The target is a bacterial Peptidase M15A C-terminal domain-containing protein.

Target sequence: MSNMYLSPHFRLSEFTRSATAERLQINNQPDAAHLQNLMQLAQSLEEVRALFNVPLLVSSGYRSAALNQAVGGVATSDHAQGLAADFTVQGQSVQEVCQAIERSGIRFDQLIFEQGVTDWVHLGIGSRMRQQVLSWRRGVGYVPGIRKIETGGV

Starting minibinder: MKQIKDVRNEEDFAEVFRFLYRWYRTVVAHIRRENPGRYPELLEEVTAAFIEVNEALTERYERAQ

Here is the predicted structure of the unmutated complex.
Amino acid sequence: MSNMYLSPHFRLSEFTRSATAERLQINNQPDAAHLQNLMQLAQSLEEVRALFNVPLLVSSGYRSAALNQAVGGVATSDHAQGLAADFTVQGQSVQEVCQAIERSGIRFDQLIFEQGVTDWVHLGIGSRMRQQVLSWRRGVGYVPGIRKIETGGV
Amino acid sequence: MKQIKDVRNEEDFAEVFRFLYRWYRTVVAHIRRENPGRYPELLEEVTAAFIEVNEALTERYERAQ
């Protein structure tokens, strides 16, 4: 399967590339069902891209079952189905990107402002399509809405 | 409608890609509705066809750049 376009601005490798998969020699190629999902995901990312008119930088997309396990993902992760992407938008804060997506009317299942060593956007298009908006921080967990999560001083 | 052989730029590419993808979604939805018992097999067949055409479109677009 070549590095074909899944949408006008997104190629397959943007969703499948993984330094972990390369290091561990894990095959991270989607089957037909996961590829179908990735094409739907790429359409959703095109809508996001149109809000900012600059490239999205995808850091994680499709994770095969083996890759998902290797990175410590839960077995039911949308990434394992090709239904989620983690990304940033160059030149935009992650919080501002999340707020723009929330206000845009773009359809999704989950939108999460992820706050780790670095921040990223998680956009999921799982079948429930809940329009659920969350923020997450390591050590705290999930809270509703798009906001910075503070850790306690102690 | 623009054909693959006529693709020269990003606008042409996007037009043909959107048509190809709309065709793919339509066929997949039809199979799911009318042939659910054979959906996994038929999805693989239609997806293989989509990949073949998509690779031709991608190759044409890359050459035009």

All structures and changes in binding described here were computed, and none was confirmed by measurement.

## Round 1: p.Ile51Val

Checked in silico, p.Ile51Val looked like an upgrade and became the running best. On binder helix 2, Ile51 had packed against the target's Met1, Met4 and Leu35. Valine kept only Met4, while binder Thr58 gained a hydrogen bond to the target's Tyr5 backbone. The smaller side chain may have let the helix settle more comfortably.

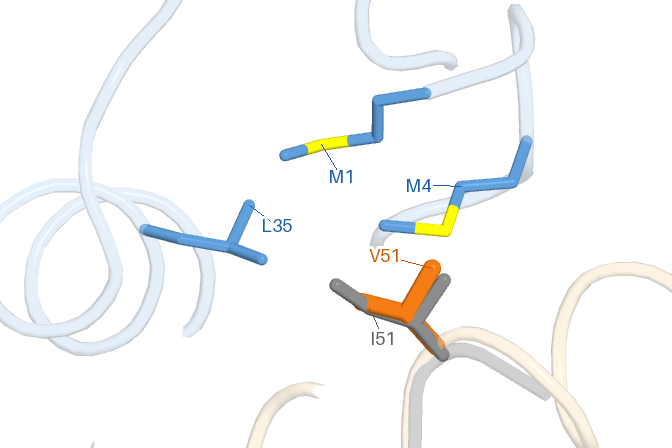
The p.Ile51Val site, with the old side chain in gray, the new in orange, and target Met1, Met4 and Leu35 in blue. The close-ups each come from a single predicted structure, whose polar contacts are dashed; some don't hold up in repeat predictions, and the text doesn't count them.

## Round 2: p.Tyr21Met and p.Phe50Tyr

Together, p.Tyr21Met and p.Phe50Tyr badly hurt predicted binding and were dropped. On helix 1, Met21 kept tyrosine's contact with target Met39 but lost Gln43. On helix 2, Tyr50 added target Met4 to Met39. Binder Ala14, Leu43 and Glu55 each lost a contact, and neither mutation could be blamed alone.

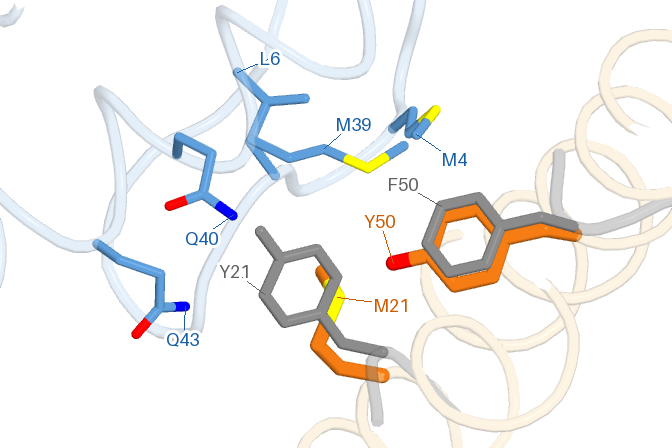
The p.Tyr21Met and p.Phe50Tyr sites with target Met4, Leu6, Met39, Gln40 and Gln43.

## Round 3: p.Glu55Arg

The takeaway for p.Glu55Arg was that predicted binding deteriorated sharply, so it was discarded. Glu55, on helix 2, had hydrogen-bonded to the side chain and backbone of target Ser2 and packed against Ser2 and Met4. Arginine only grazed Ser2, probably because its long, positive side chain could not replace glutamate as a hydrogen-bond acceptor.

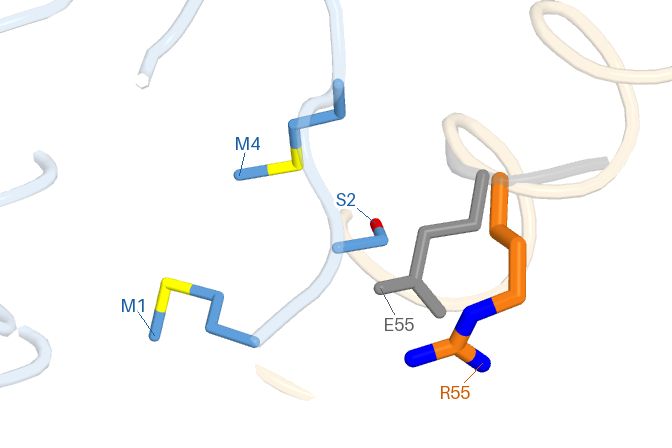
The p.Glu55Arg site with target Met1, Ser2 and Met4.

## Round 4: p.Phe17Met

In the model, p.Phe17Met left the binder holding the target far less tightly, and it was rejected. Phe17, on helix 1, had covered the target's loop residues Leu6, Ser7 and Pro8. Methionine traded Pro8 for Tyr5, and binder Glu55 slipped from target Ser2 to the Met1 backbone. A flexible chain seemed a poor substitute for a broad ring.

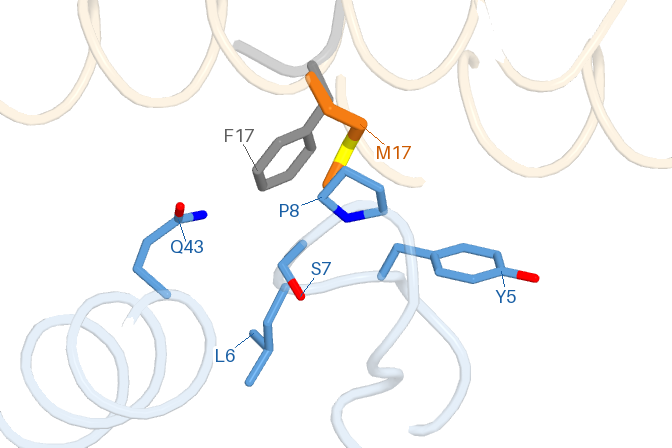
The p.Phe17Met site with target Tyr5, Leu6, Ser7, Pro8 and Gln43.

## Round 5: p.Phe17Trp and p.Val28Leu

Placed in the running best, p.Phe17Trp and p.Val28Leu shifted predicted binding favorably, and both were kept. Trp17 preserved phenylalanine's packing and added a hydrogen bond to the target's Tyr5 backbone, although binder Thr58 lost its own bond there and Glu55 left target Met4. Leu28, on helix 1, merely brushed target Gln36, as valine had. Tryptophan's ring NH was the likelier source of the gain, but it was not tested alone.

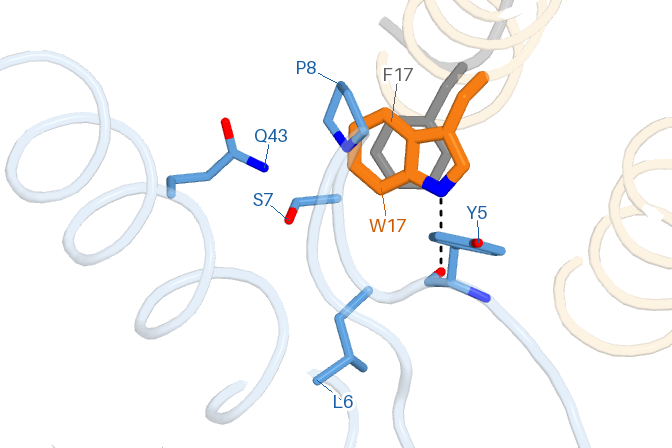
The p.Phe17Trp site with target Tyr5, Leu6, Ser7, Pro8 and Gln43.

## Round 6: p.Leu28Tyr

With p.Leu28Tyr, the complex was expected to be much less stable, so leucine stayed. Tyrosine turned a glancing contact with target Gln36 into packing and a hydrogen bond. However, binder Tyr39 lost its bond to Gln36, and Leu43 came off target Ala33. The bulky ring may have crowded its neighbors.

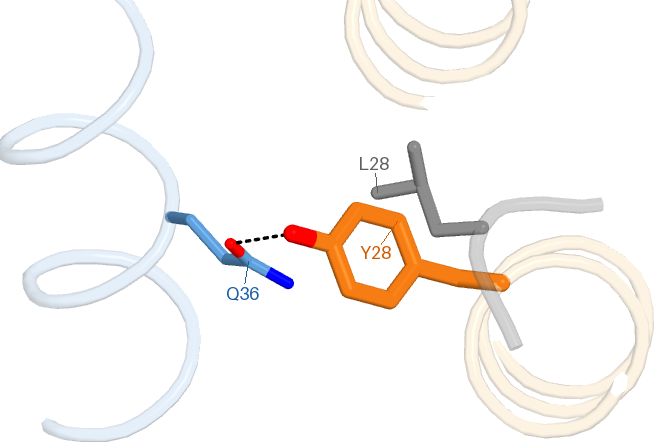
The p.Leu28Tyr site with target Gln36.

## Round 7: p.Phe50Trp

In silico, p.Phe50Trp looked like a major downgrade and was dropped. Both rings packed on the target's helical Met39, but binder Tyr39 lost its hydrogen bond to target Gln36. Tryptophan may have been too large, though the contacts did not explain so steep a fall.

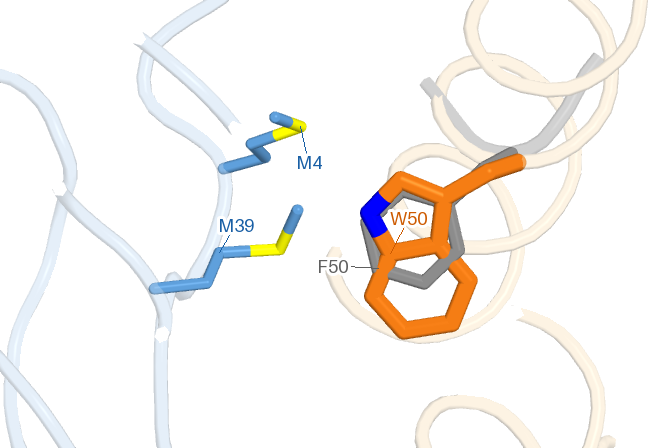
The p.Phe50Trp site with target Met4 and Met39.

## Round 8: p.Phe50Val and p.Glu55Ile

The pair p.Phe50Val and p.Glu55Ile severely hurt computed binding and was discarded. Valine hardly reached target Met39, and isoleucine replaced the hydrogen bond to target Ser2 with packing alone. Binder Trp17 also lost its bond to the Tyr5 backbone. New packing by Trp17 on target Gln43 and Leu28 on target Gln36 evidently did not compensate.

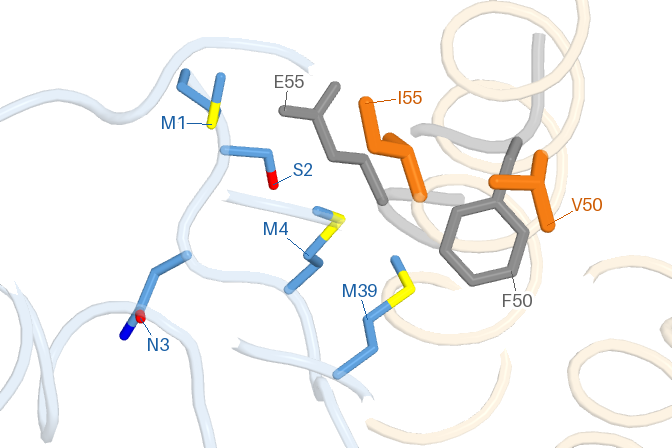
The p.Glu55Ile and p.Phe50Val sites with target Met1, Ser2, Asn3, Met4 and Met39.

## Round 9: p.Glu10Asp

For p.Glu10Asp, predicted binding held steady, and the running best stood. The shorter acid on helix 1 lost glutamate's hydrogen bond to target His9, while binder Trp17 picked up target Gln43. The His9 bond appeared dispensable.

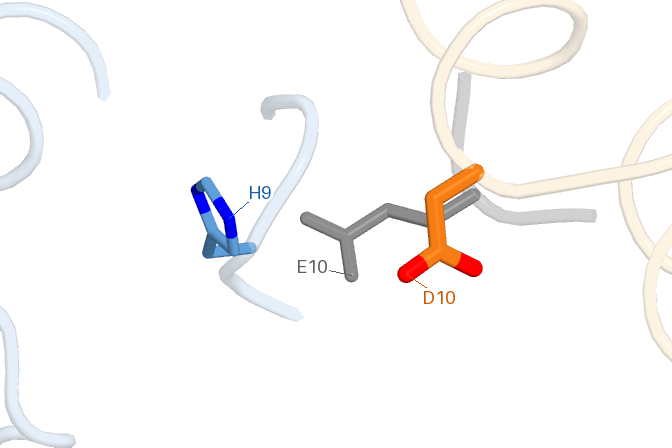
The p.Glu10Asp site with target His9.

## Round 10: p.Glu62Asp

By prediction, p.Glu62Asp left the binder gripping the target more tightly, and it was carried forward. Near the end of helix 2, aspartate kept the salt bridge to target Arg11 but gave up a hydrogen bond to Asn3. Binder Glu55 regained target Met4, and Thr58 recovered its bond to the Tyr5 backbone. The shorter acid perhaps seated the helix better against this loop.

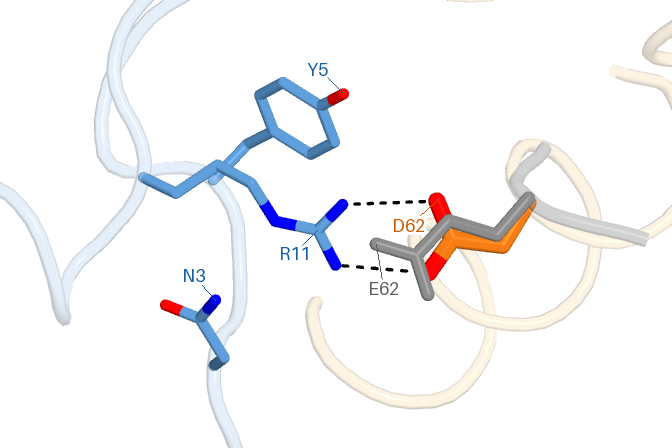
The p.Glu62Asp site with target Asn3, Tyr5 and Arg11.

## Round 11: p.Arg32Lys

Added to the running best, p.Arg32Lys left predicted binding about where it was and was not adopted. Arg32, on helix 1, had only skimmed target Gln36, and lysine made no lasting contact. There was apparently little to lose at this edge.

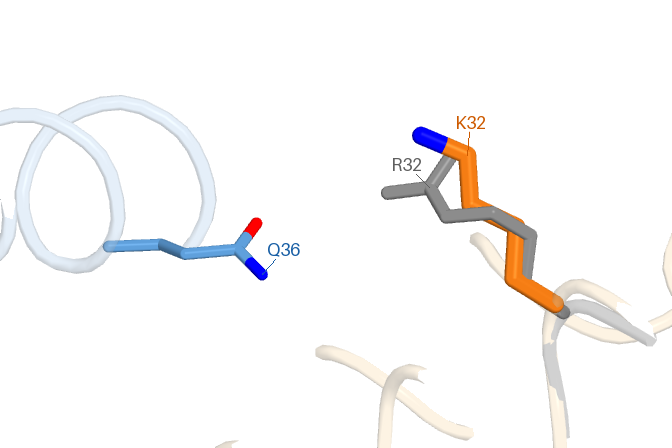
The p.Arg32Lys site with target Gln36.

## Round 12: p.Glu10Gln and p.Phe50Tyr

With p.Glu10Gln and p.Phe50Tyr, the modelled complex was less stable, and both were dropped. Gln10 exchanged the hydrogen bond to target His9 for one to the Pro8 backbone, while packing on His9. Tyr50 still met target Met39, but binder Glu55 lost target Met4. Since position 10 had tolerated aspartate, suspicion fell on tyrosine's hydroxyl in a nonpolar spot, though this was unproven.

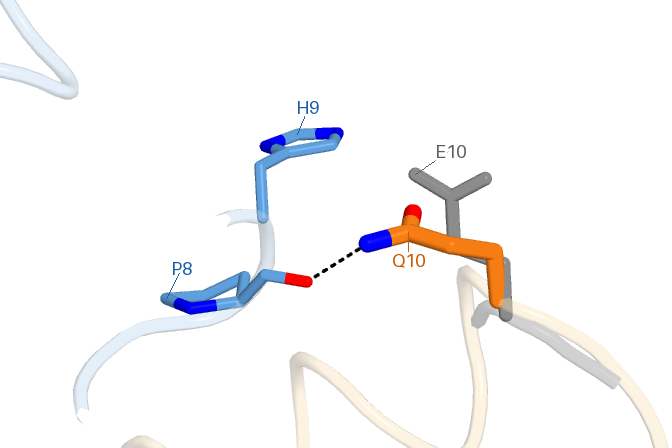
The p.Glu10Gln site with target Pro8 and His9.

## Round 13: p.Asn54Tyr

Computationally, p.Asn54Tyr looked like a large downgrade and was rejected. Asn54, on helix 2, had packed on target Met4 and hydrogen-bonded to the Tyr5 backbone. Tyrosine kept Met4 and reached Met39 but lost that bond, and binder Glu55 left Met4. A compact amide seemingly suited the exposed backbone better than a ring.

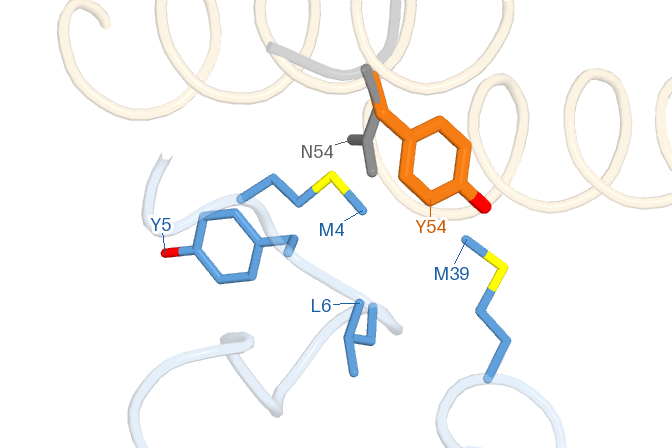
The p.Asn54Tyr site with target Met4, Tyr5, Leu6 and Met39.

## Round 14: p.Leu43Phe

The p.Leu43Phe mutation was roughly neutral for predicted binding, so leucine remained. On helix 2, phenylalanine kept the packing on the target's helical Ala32 and Ala33 and added Gln36, while binder Tyr39 lost its bond to Gln36. Gain and loss may have cancelled.

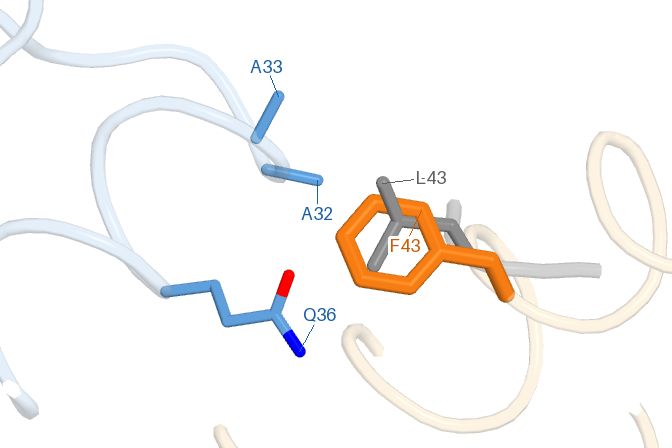
The p.Leu43Phe site with target Ala32, Ala33 and Gln36.

## Round 15: p.Glu55Thr

With p.Glu55Thr, computed binding was essentially unchanged, and glutamate was retained. Threonine lost target Met4 and the bond to the Ser2 backbone, but still packed on Ser2 and hydrogen-bonded to its side chain. A negative charge therefore seemed unnecessary here.

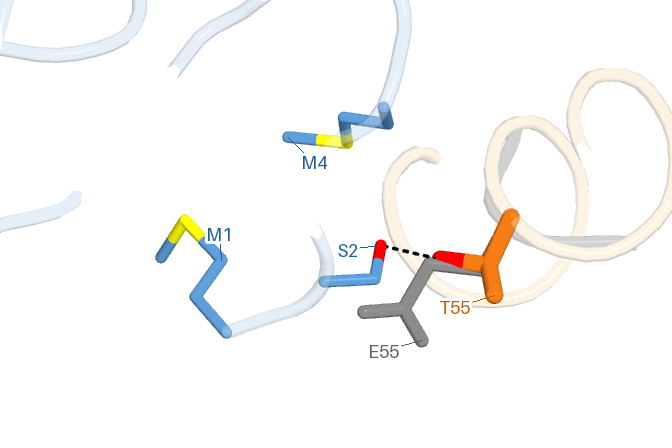
The p.Glu55Thr site with target Met1, Ser2 and Met4.

## Round 16: p.Glu10Ser and p.Trp17His

In the prediction, p.Glu10Ser and p.Trp17His loosened the binder's hold, and neither was kept. Ser10 lost target His9. His17 kept the bond to the target's Tyr5 backbone and the packing on Leu6 and Ser7, but no longer covered Pro8. Given rounds 4 and 9, the smaller ring was the likelier cause.

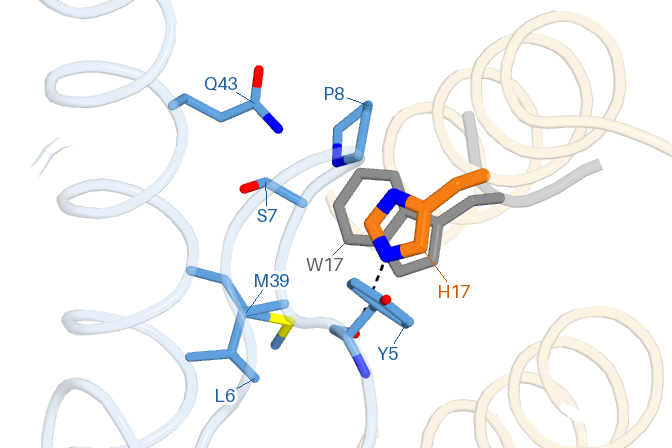
The p.Trp17His site with target Tyr5, Leu6, Ser7, Pro8, Met39 and Gln43.

## Round 17: p.Tyr39Glu

Introduced into the running best, p.Tyr39Glu shifted predicted binding unfavorably and was discarded. Tyr39, on helix 2, had hydrogen-bonded to target Gln36, whereas glutamate found no steady partner. Binder Leu28 and Arg32 engaged Gln36 instead. Since round 14 had lost the same bond without net cost, the ring itself may also have mattered.

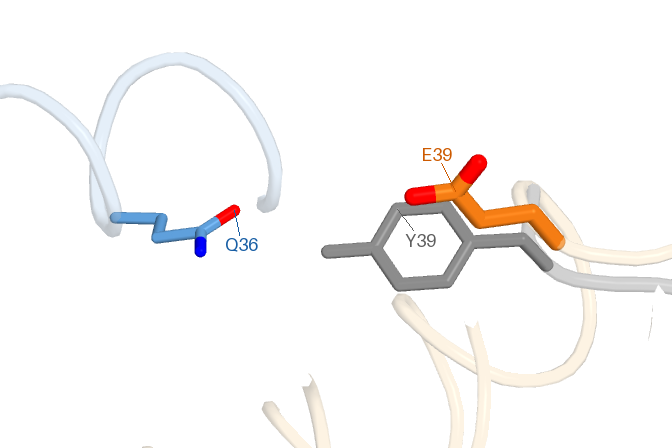
The p.Tyr39Glu site with target Gln36.

## Round 18: p.Glu55Met

With p.Glu55Met, the complex was predicted to be less stable, and the mutation was dropped. Methionine preserved the packing on target Ser2 and Met4 but made neither hydrogen bond. Alongside the threonine result, this suggested that bonding to Ser2 mattered more than packing.

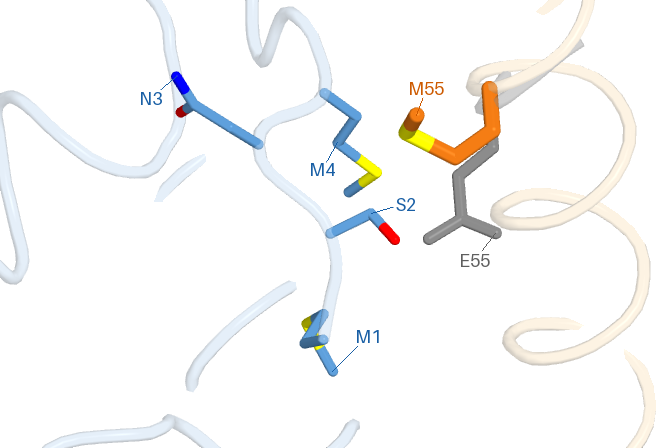
The p.Glu55Met site with target Met1, Ser2, Asn3 and Met4.

## What the target wanted

The best design came from round 10 and carried p.Phe17Trp, p.Val28Leu, p.Ile51Val and p.Glu62Asp. It was predicted to bind far better than the start, with a confidently modelled interface.

Final sequence: MKQIKDVRNEEDFAEVWRFLYRWYRTVLAHIRRENPGRYPELLEEVTAAFVEVNEALTERYDRAQ

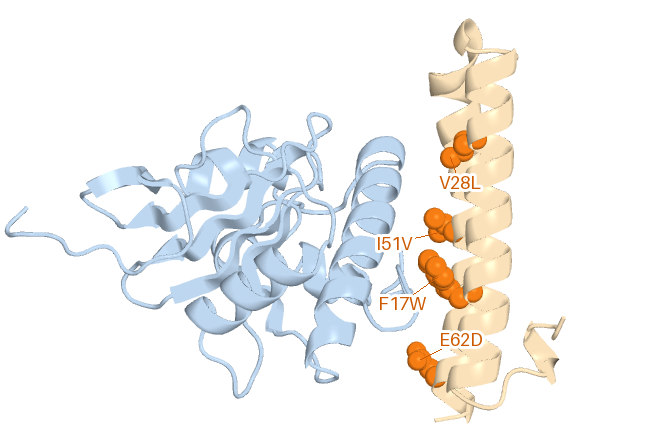
The final complex, with the target pale blue, the binder pale orange, and side chains that differ from the start as orange spheres.

Along the target's N-terminal loop, the predictions favored a large aromatic at binder position 17 to cover Leu6 to Pro8, with tryptophan also bonding to the Tyr5 backbone. They favored asparagine at 54 for that same backbone, valine at 51 against Met4, a hydrogen-bond partner for Ser2 at 55 (glutamate or threonine), and aspartate at 62 facing Arg11. Binder Phe13, Ala14, Thr58 and Tyr61 completed this patch but were never varied.

On the target's helical surface, the predictions favored keeping binder Phe50 and the neighboring Tyr21 and Tyr24 around Met39, although Tyr21 was changed only in a pair and Tyr24 not at all. They also favored binder Tyr39 beside Gln36, and leucine or phenylalanine at 43 over Ala32 and Ala33. Binder positions 10 and 32 tolerated conservative swaps.

The predictions argued against tyrosine at binder positions 28 and 54, methionine and probably histidine at 17, arginine or nonpolar side chains at 55, and replacing Phe50. Extra contacts did not reliably help, and two gains in predicted binding came from shortening a side chain by one carbon.